Interviewer: What surface does the binder cover? The target is a FixH family protein from Bacillaceae, possibly a single domain of it, and the binder is a nanobody.

Target sequence: MRGLLTTILAFILLVGCSQEDGGNEVSLEMIDVTIDVEDEQQVGELFDLQTWVAQGDDKVEDAHEVLFELWKNGDRDNGEFHEAVHEKDGLYSAPVKVSEDGIYLLQAHVTARDMHVMPTQEIIVGAVSEEEREAFYEDRE

Starting nanobody: QVQLVESGGGLVQAGGSLRLSCAASGFTVSKYFMYWYRQAPGKEREWVAAIVDRIDLKEYADSVKGRFTISRDNAKNTVYLQMNSLKPEDTAVYYCYVDLDLDYWGQGTQVTVSA

Computed backbone of the complex, before any changes:
Amino acid sequence: MRGLLTTILAFILLVGCSQEDGGNEVSLEMIDVTIDVEDEQQVGELFDLQTWVAQGDDKVEDAHEVLFELWKNGDRDNGEFHEAVHEKDGLYSAPVKVSEDGIYLLQAHVTARDMHVMPTQEIIVGAVSEEEREAFYEDRE
Amino acid sequence: QVQLVESGGGLVQAGGSLRLSCAASGFTVSKYFMYWYRQAPGKEREWVAAIVDRIDLKEYADSVKGRFTISRDNAKNTVYLQMNSLKPEDTAVYYCYVDLDLDYWGQGTQVTVSA
Repeated sequence: MRGLLTTILAFILLVGCSQEDGGNEVSLEMIDVTIDVEDEQQVGELFDLQTWVAQGDDKVEDAHEVLFELWKNGDRDNGEFHEAVHEKDGLYSAPVKVSEDGIYLLQAHVTARDMHVMPTQEIIVGAVSEEEREAFYEDRE
Repeated sequence: QVQLVESGGGLVQAGGSLRLSCAASGFTVSKYFMYWYRQAPGKEREWVAAIVDRIDLKEYADSVKGRFTISRDNAKNTVYLQMNSLKPEDTAVYYCYVDLDLDYWGQGTQVTVSA
């Protein structure tokens, strides 16, 4: 049900259902949103949250909204939102600085081409014990 | 337990209006993206609108922009979709959705717009 399964079903149905619309130049593919951030970062240092947005071969340079949600694991209620700007070639970025060690989650909220897509990636910031890392990945298996 | 309950669907003539409600429990709607999706018969579910209150953000699919308005009542922990100038192509089951580590969907409410 979450985006991936819906995306697969949408691709299949859109291809099947859209044969009667073959004269129009409208893409029927889901947008691809790929977070591009190194998964280990340093406390107190500026780094860029980044995502690439594409639809098939088309680089989506005109998204209506690209918003990063960044929160410390287990504390999403206190997460931050960072509005991204388009750099070039479908790359969107926002600078951030994180003040506490921890495992963070980054979700890119992208509204474009009549769609909303929201991939999530973890980022390890600063000193995080092996025990905390193991506990995090155990909970997510 | 997280729960989403939609209401407010029904039959309406083209050009009419309906207001959908999504009553939420188990979390605070104002802190998260809340979504409306819809699914017409024989079609894939499609995104309609999103709201996150913390930053006063509202987004709409192009097909509903200017006709639909998403809003919330934080005291009732409820999200609304005001649907104006309804068209037959708006006919669908409308779902409320939130991503809280797991996907939570309501059961849906049927909207039928007659020509």

Designer: It covers a face of strands edged by loops. The target's strands present Leu67, Phe81, His109 and His116, with Met118 nearby, while its loops supply the charged Arg76, Asp77 and Asp114. Numbering is sequential along each chain and follows no antibody scheme. All structures here are computed, and each mutation's effect is inferred from a model's assessment of the interface rather than measured. Each variant is compared with the parent, the best design so far.

Interviewer: What happens with the nanobody's tyrosine 32 to threonine?

Designer: It comes out far behind in the prediction. In the parent, this CDR1 tyrosine lies against the target's Arg76 and hydrogen bonds to Asp77. Threonine also has a hydroxyl, but probably lacks the reach and broad ring to do both jobs. The variant has no reliable modelled arrangement, so that explanation rests on the parent's contacts.

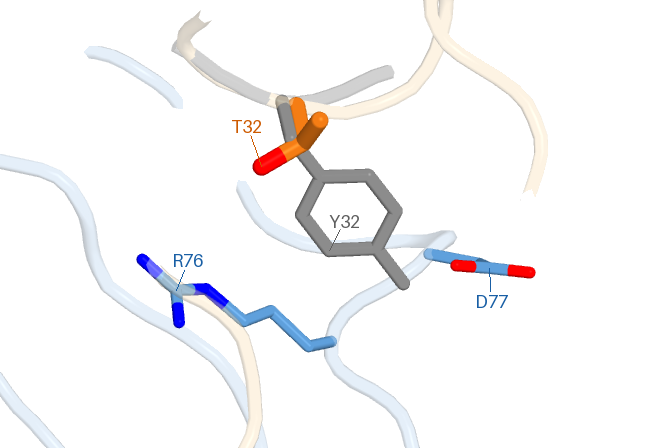
Tyrosine 32 to threonine near the target's Arg76 and Asp77, overlaid on the parent's pose, with the old side chain gray, the new one orange and target residues blue. Dashes in these pictures mark polar contacts in a single prediction; the description keeps to bonds found in a majority of the models.

Interviewer: And phenylalanine 33 to tryptophan, together with valine 52 to leucine?

Designer: The pair is predicted to impair binding. Phe33 in CDR1 rests on the target's Leu67, Phe81 and His109, and Val52 in CDR2 also meets Phe81. Enlarging both may crowd that patch, but the model cannot place the variant with confidence, and neither mutation can be blamed alone.

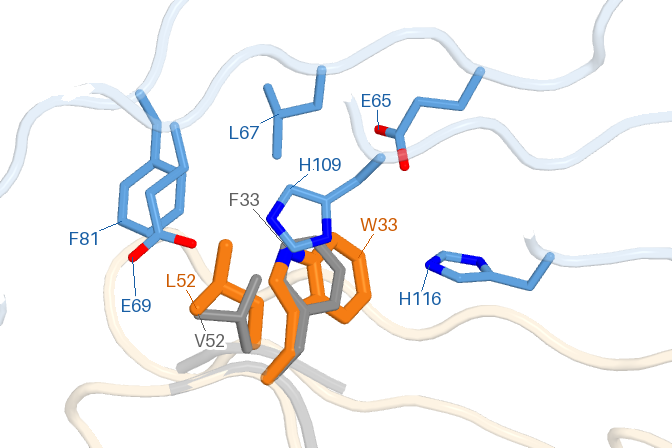
Phenylalanine 33 to tryptophan and valine 52 to leucine, with target residues including Leu67, Phe81 and His109.

Interviewer: What about valine 52 to tryptophan by itself?

Designer: That is a poorer predicted binder. Valine sits compactly against the target's Phe81, and a large, rigid indole may not fit there. Its actual placement is uncertain.

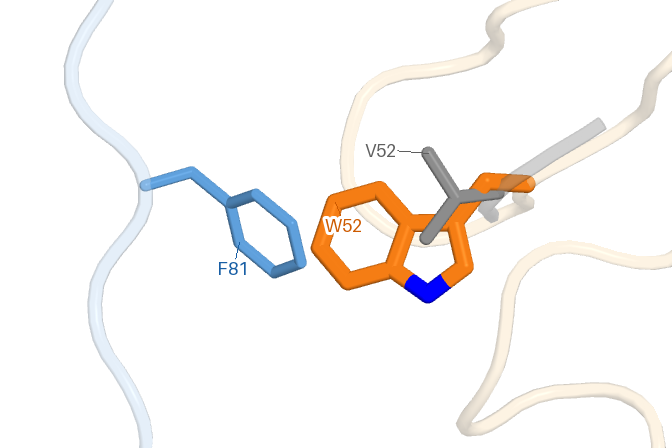
Valine 52 to tryptophan beside the target's Phe81.

Interviewer: How does isoleucine 55 to leucine fare?

Designer: It falls behind in the prediction. Ile55 in CDR2 contacts the target's Leu67 and Phe81. Leucine has the same size and hydrophobic character but branches farther from the backbone, so shape may matter here. No dependable pose emerges to confirm that.

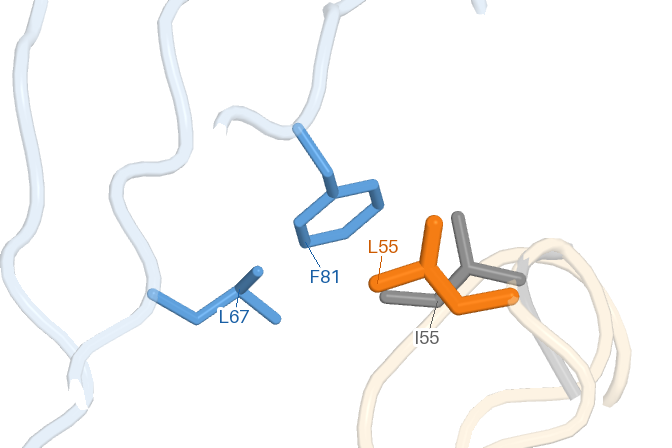
Isoleucine 55 to leucine with the target's Leu67 and Phe81.

Interviewer: What does tyrosine 35 to phenylalanine do?

Designer: It is predicted to improve binding, and this variant becomes the parent. Tyr35 in CDR1 hydrogen bonds to the target's His109 and His116 while leaning on His116 and Met118. Phenylalanine gives up the hydrogen bonds and keeps the packing. A hydroxyl must shed water to enter an interface, and these bonds may not repay that cost.

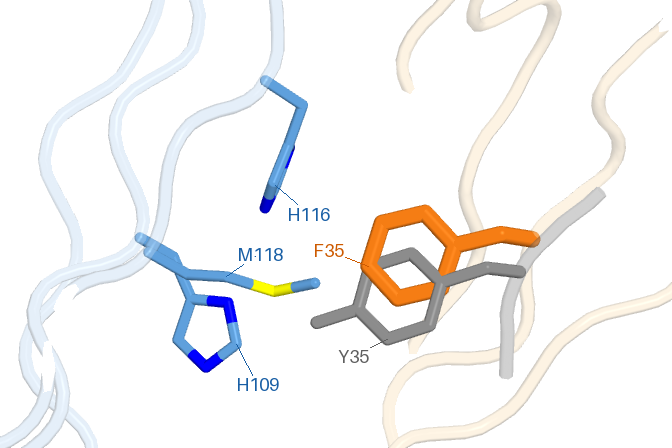
Tyrosine 35 to phenylalanine among the target's His109, His116 and Met118.

Interviewer: And arginine 54 to leucine?

Designer: Predicted binding is greatly impaired. Arg54 in CDR2 lies along the target's Phe81 and hydrogen bonds to the backbone of Gly79. Leucine still meets Phe81 but has no polar tip. This suggests that hydrophobic contact alone is insufficient here, and that arginine's hydrogen bond or charge matters.

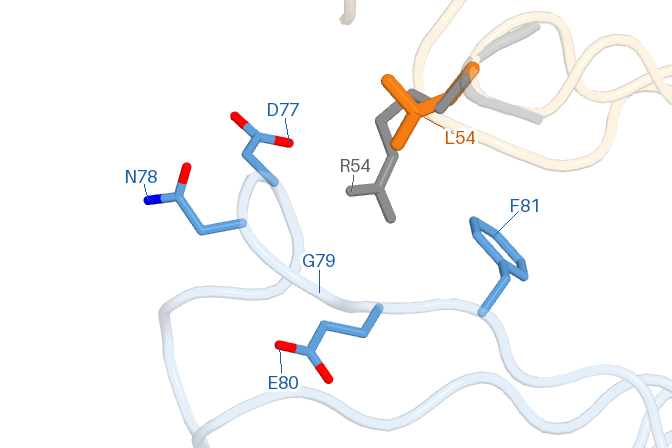
Arginine 54 to leucine beside the target's stretch from Asp77 to Phe81.

Interviewer: What about glutamate 59 to aspartate with aspartate 101 to alanine?

Designer: Together they come out far behind, with no trustworthy predicted pose. In the parent, Glu59 in CDR2 touches the target's similarly charged Glu65, and Asp101 in CDR3 forms a salt bridge with Arg76. Aspartate shortens the first side chain without removing its charge, while alanine cannot make the salt bridge. Either could contribute to the loss.

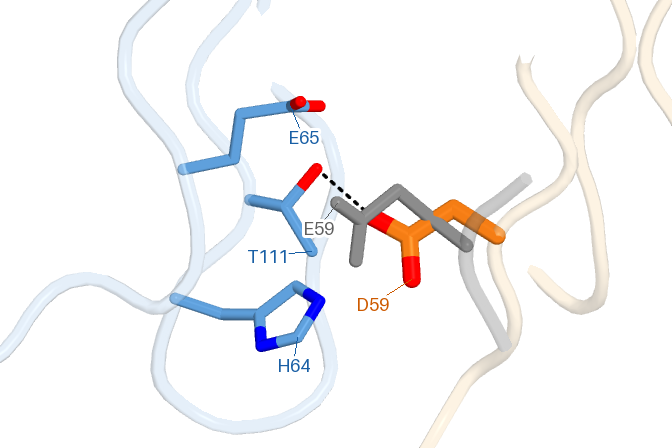
Glutamate 59 to aspartate near the target's His64, Glu65 and Thr111.

Interviewer: How does phenylalanine 35 to leucine compare?

Designer: The two are about level in the prediction, so the parent keeps phenylalanine. Leucine retains the packing against the target's His116 and Met118, and the nanobody's Tyr37 gains a hydrogen bond to the His116 backbone. An aromatic ring seems optional here if a sizeable nonpolar group replaces it.

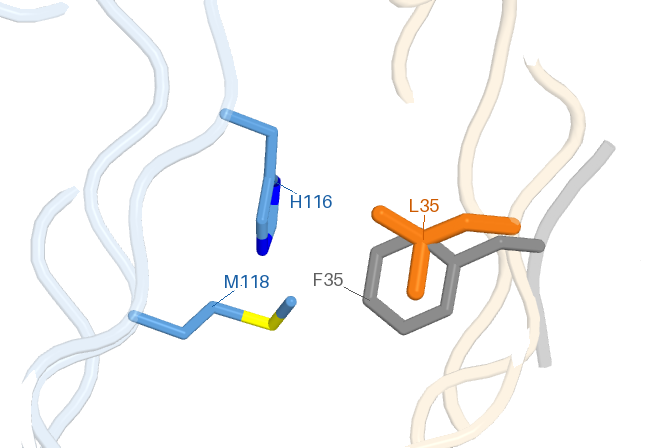
Phenylalanine 35 to leucine against the target's His116 and Met118.

Interviewer: And phenylalanine 33 to leucine with phenylalanine 35 to alanine?

Designer: This is a much poorer predicted binder. Between them, the parent's rings cover the target's Leu67, Phe81, His109, His116 and Met118. Shrinking both probably leaves that surface poorly filled, though the variant's placement is unresolved and the individual effects cannot be separated.

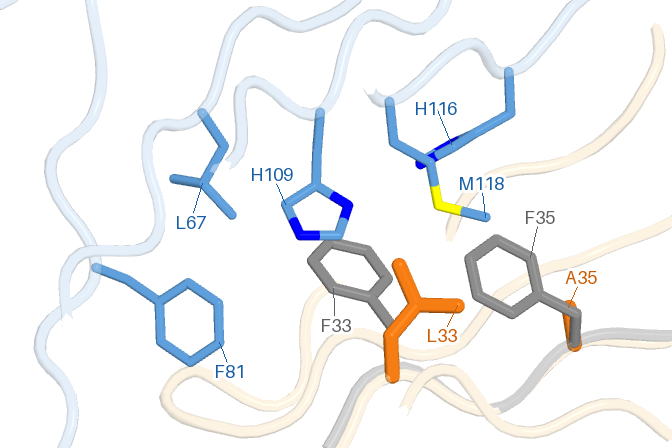
Phenylalanine 33 to leucine and phenylalanine 35 to alanine, overlaid on the parent's pose with the target's Leu67, Phe81, His109, His116 and Met118.

Interviewer: What comes of serine 30 to alanine with valine 52 to glutamine?

Designer: The variant comes out ahead in the prediction, and both mutations carry forward. Position 30 in CDR1 has no persistent target contact with either residue. Gln52 rests on the target's Phe81, as valine does. Its slender, flexible side chain may fit where tryptophan's seems not to, but the contacts don't explain the gain, and neither mutation can take sole credit.

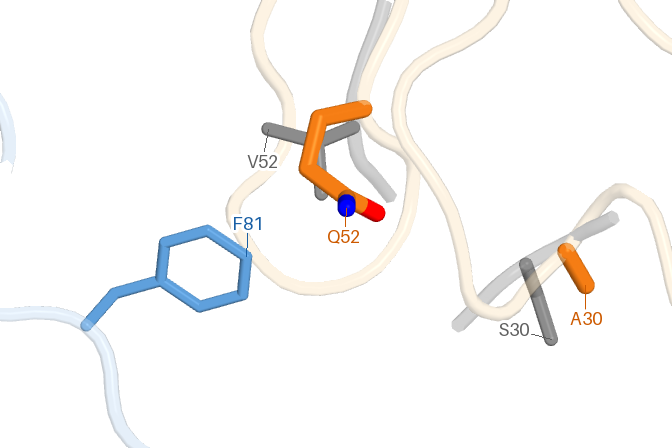
Valine 52 to glutamine and serine 30 to alanine, with the target's Phe81.

Interviewer: What about aspartate 56 to serine?

Designer: Predicted binding is essentially unchanged, and aspartate stays. Neither side chain at this CDR2 position makes lasting contact with the target, which fits the lack of effect.

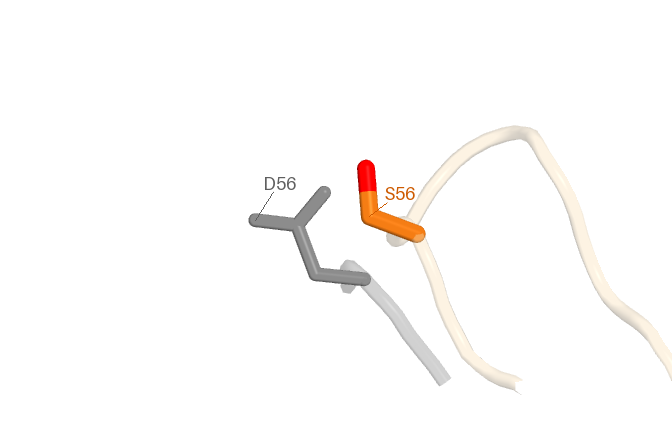
Aspartate 56 to serine, with no target residue close enough to draw.

Interviewer: And valine 29 to phenylalanine?

Designer: It gives a better predicted binder and becomes the parent. Neither residue steadily touches the target, but the CDR1 neighbours change their contacts. Thr28 gains a hydrogen bond to the target's Asp77, and Lys31 and Tyr32 gain hydrogen bonds to its backbone. Meanwhile, Lys31 loses its salt bridge with Asp77, and Glu59 loses contact with the target's His64. The larger side chain may act indirectly, settling CDR1 into a shape that suits the target's loop.

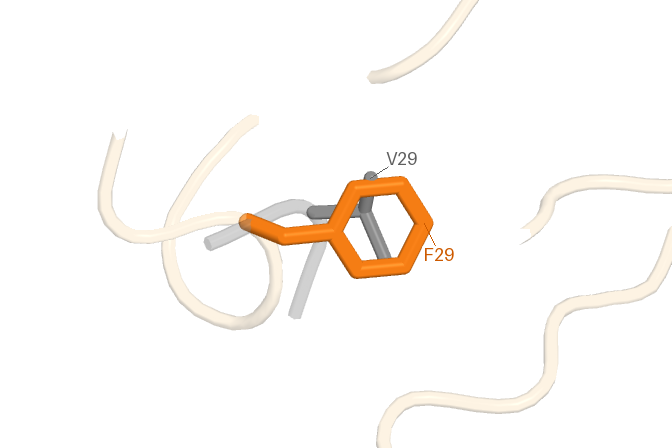
Valine 29 to phenylalanine, with the earlier binder overlaid on the new pose and no target residue close enough to draw.

Interviewer: In this parent, what does phenylalanine 35 to tyrosine do?

Designer: It comes out behind in the prediction. The restored hydroxyl hydrogen bonds to the target's His109, and the ring still meets His116 and Met118. Phenylalanine is thus preferred over tyrosine in both backgrounds, supporting the idea that this site suits a nonpolar side chain even when a hydrogen bond is available.

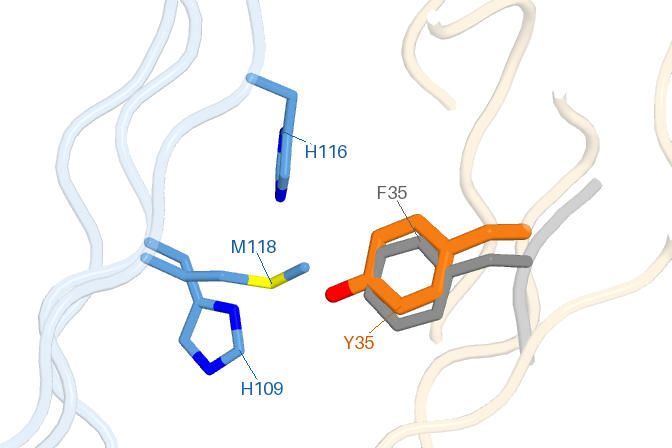
Phenylalanine 35 to tyrosine with the target's His109, His116 and Met118.

Interviewer: How does leucine 100 to serine fare?

Designer: It is predicted to impair binding severely. Leu100 in CDR3 only grazes the target's Arg76, whereas serine hydrogen bonds to Gln107 and the Met118 backbone and also packs against Met118. However, the nanobody's Tyr32 loses its hydrogen bonds and packing with Asp77. Leucine may support the arrangement of the binding loops, and the new contacts apparently cannot compensate.

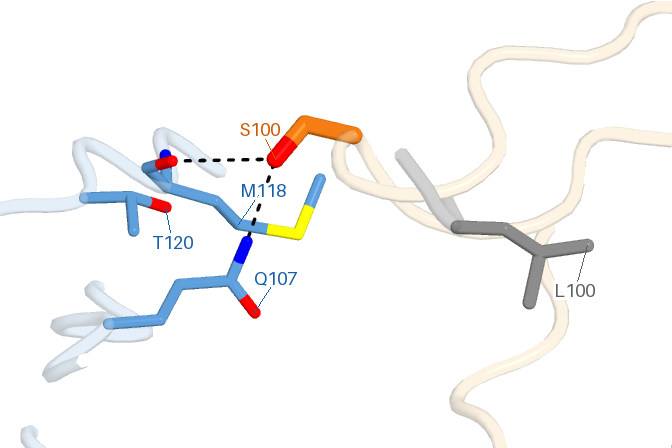
Leucine 100 to serine near the target's Gln107, Met118 and Thr120, with the earlier binder overlaid on the new pose.

Interviewer: And lysine 31 to asparagine?

Designer: That makes a poorer predicted binder. Lys31 in CDR1 lies against the target's Asp77 and hydrogen bonds to its backbone, while the shorter, neutral asparagine hardly reaches it. Tyr32 also loses its packing and backbone hydrogen bond with Asp77, and Phe33 loses contact with the target's Leu67. The disturbance seems to spread along CDR1.

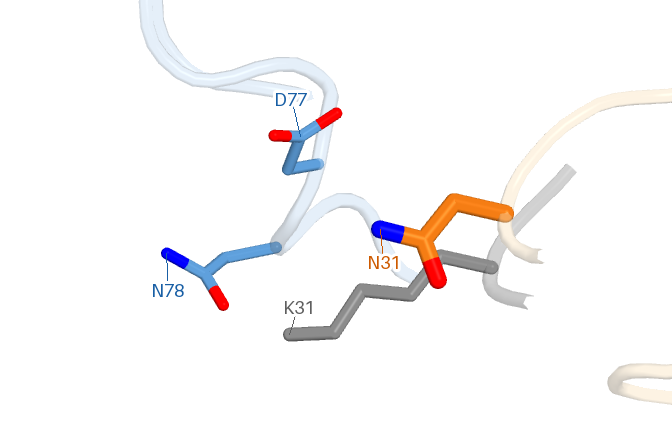
Lysine 31 to asparagine beside the target's Asp77 and Asn78.

Interviewer: Which design is best overall?

Designer: The one combining valine 29 to phenylalanine, serine 30 to alanine, tyrosine 35 to phenylalanine and valine 52 to glutamine. It comes out far ahead of the start in the prediction, with a confidently modelled interface.

Final nanobody: QVQLVESGGGLVQAGGSLRLSCAASGFTFAKYFMFWYRQAPGKEREWVAAIQDRIDLKEYADSVKGRFTISRDNAKNTVYLQMNSLKPEDTAVYYCYVDLDLDYWGQGTQVTVSA

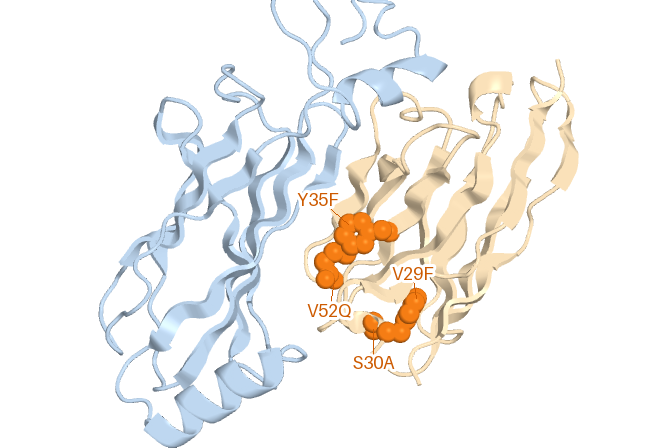
The whole final complex, with the target pale blue, the binder pale orange and side chains that differ from the start as orange spheres.

Interviewer: So what does this target want from a binder?

Designer: The predictions favor nonpolar cover over its strands: the binder's Phe33 and Ile55 against Leu67 and Phe81, and phenylalanine or leucine at 35 against His116 and Met118. Gln52 is accommodated beside the target's Phe81. The framework's Trp47 also covers the target's Met115 and His116, though no variant tests it.

At the target's loops, they favor polar groups with reach: the binder's Lys31 and Tyr32 at Asp77, and Arg54 at the Gly79 backbone. The binder's Asp99, also untested, pairs with Arg76. Phe29 and Leu100 appear to help indirectly, by supporting the binder's loops.

The predictions disfavor tyrosine at 35, tryptophan at 52, leucine at 54 or 55, and the smaller replacements tried at 31, 32 and 100. They also disfavor shrinking 33 and 35 together. An added hydrogen bond deserves caution when it buries a hydroxyl or comes at the expense of the contacts around the target's Asp77.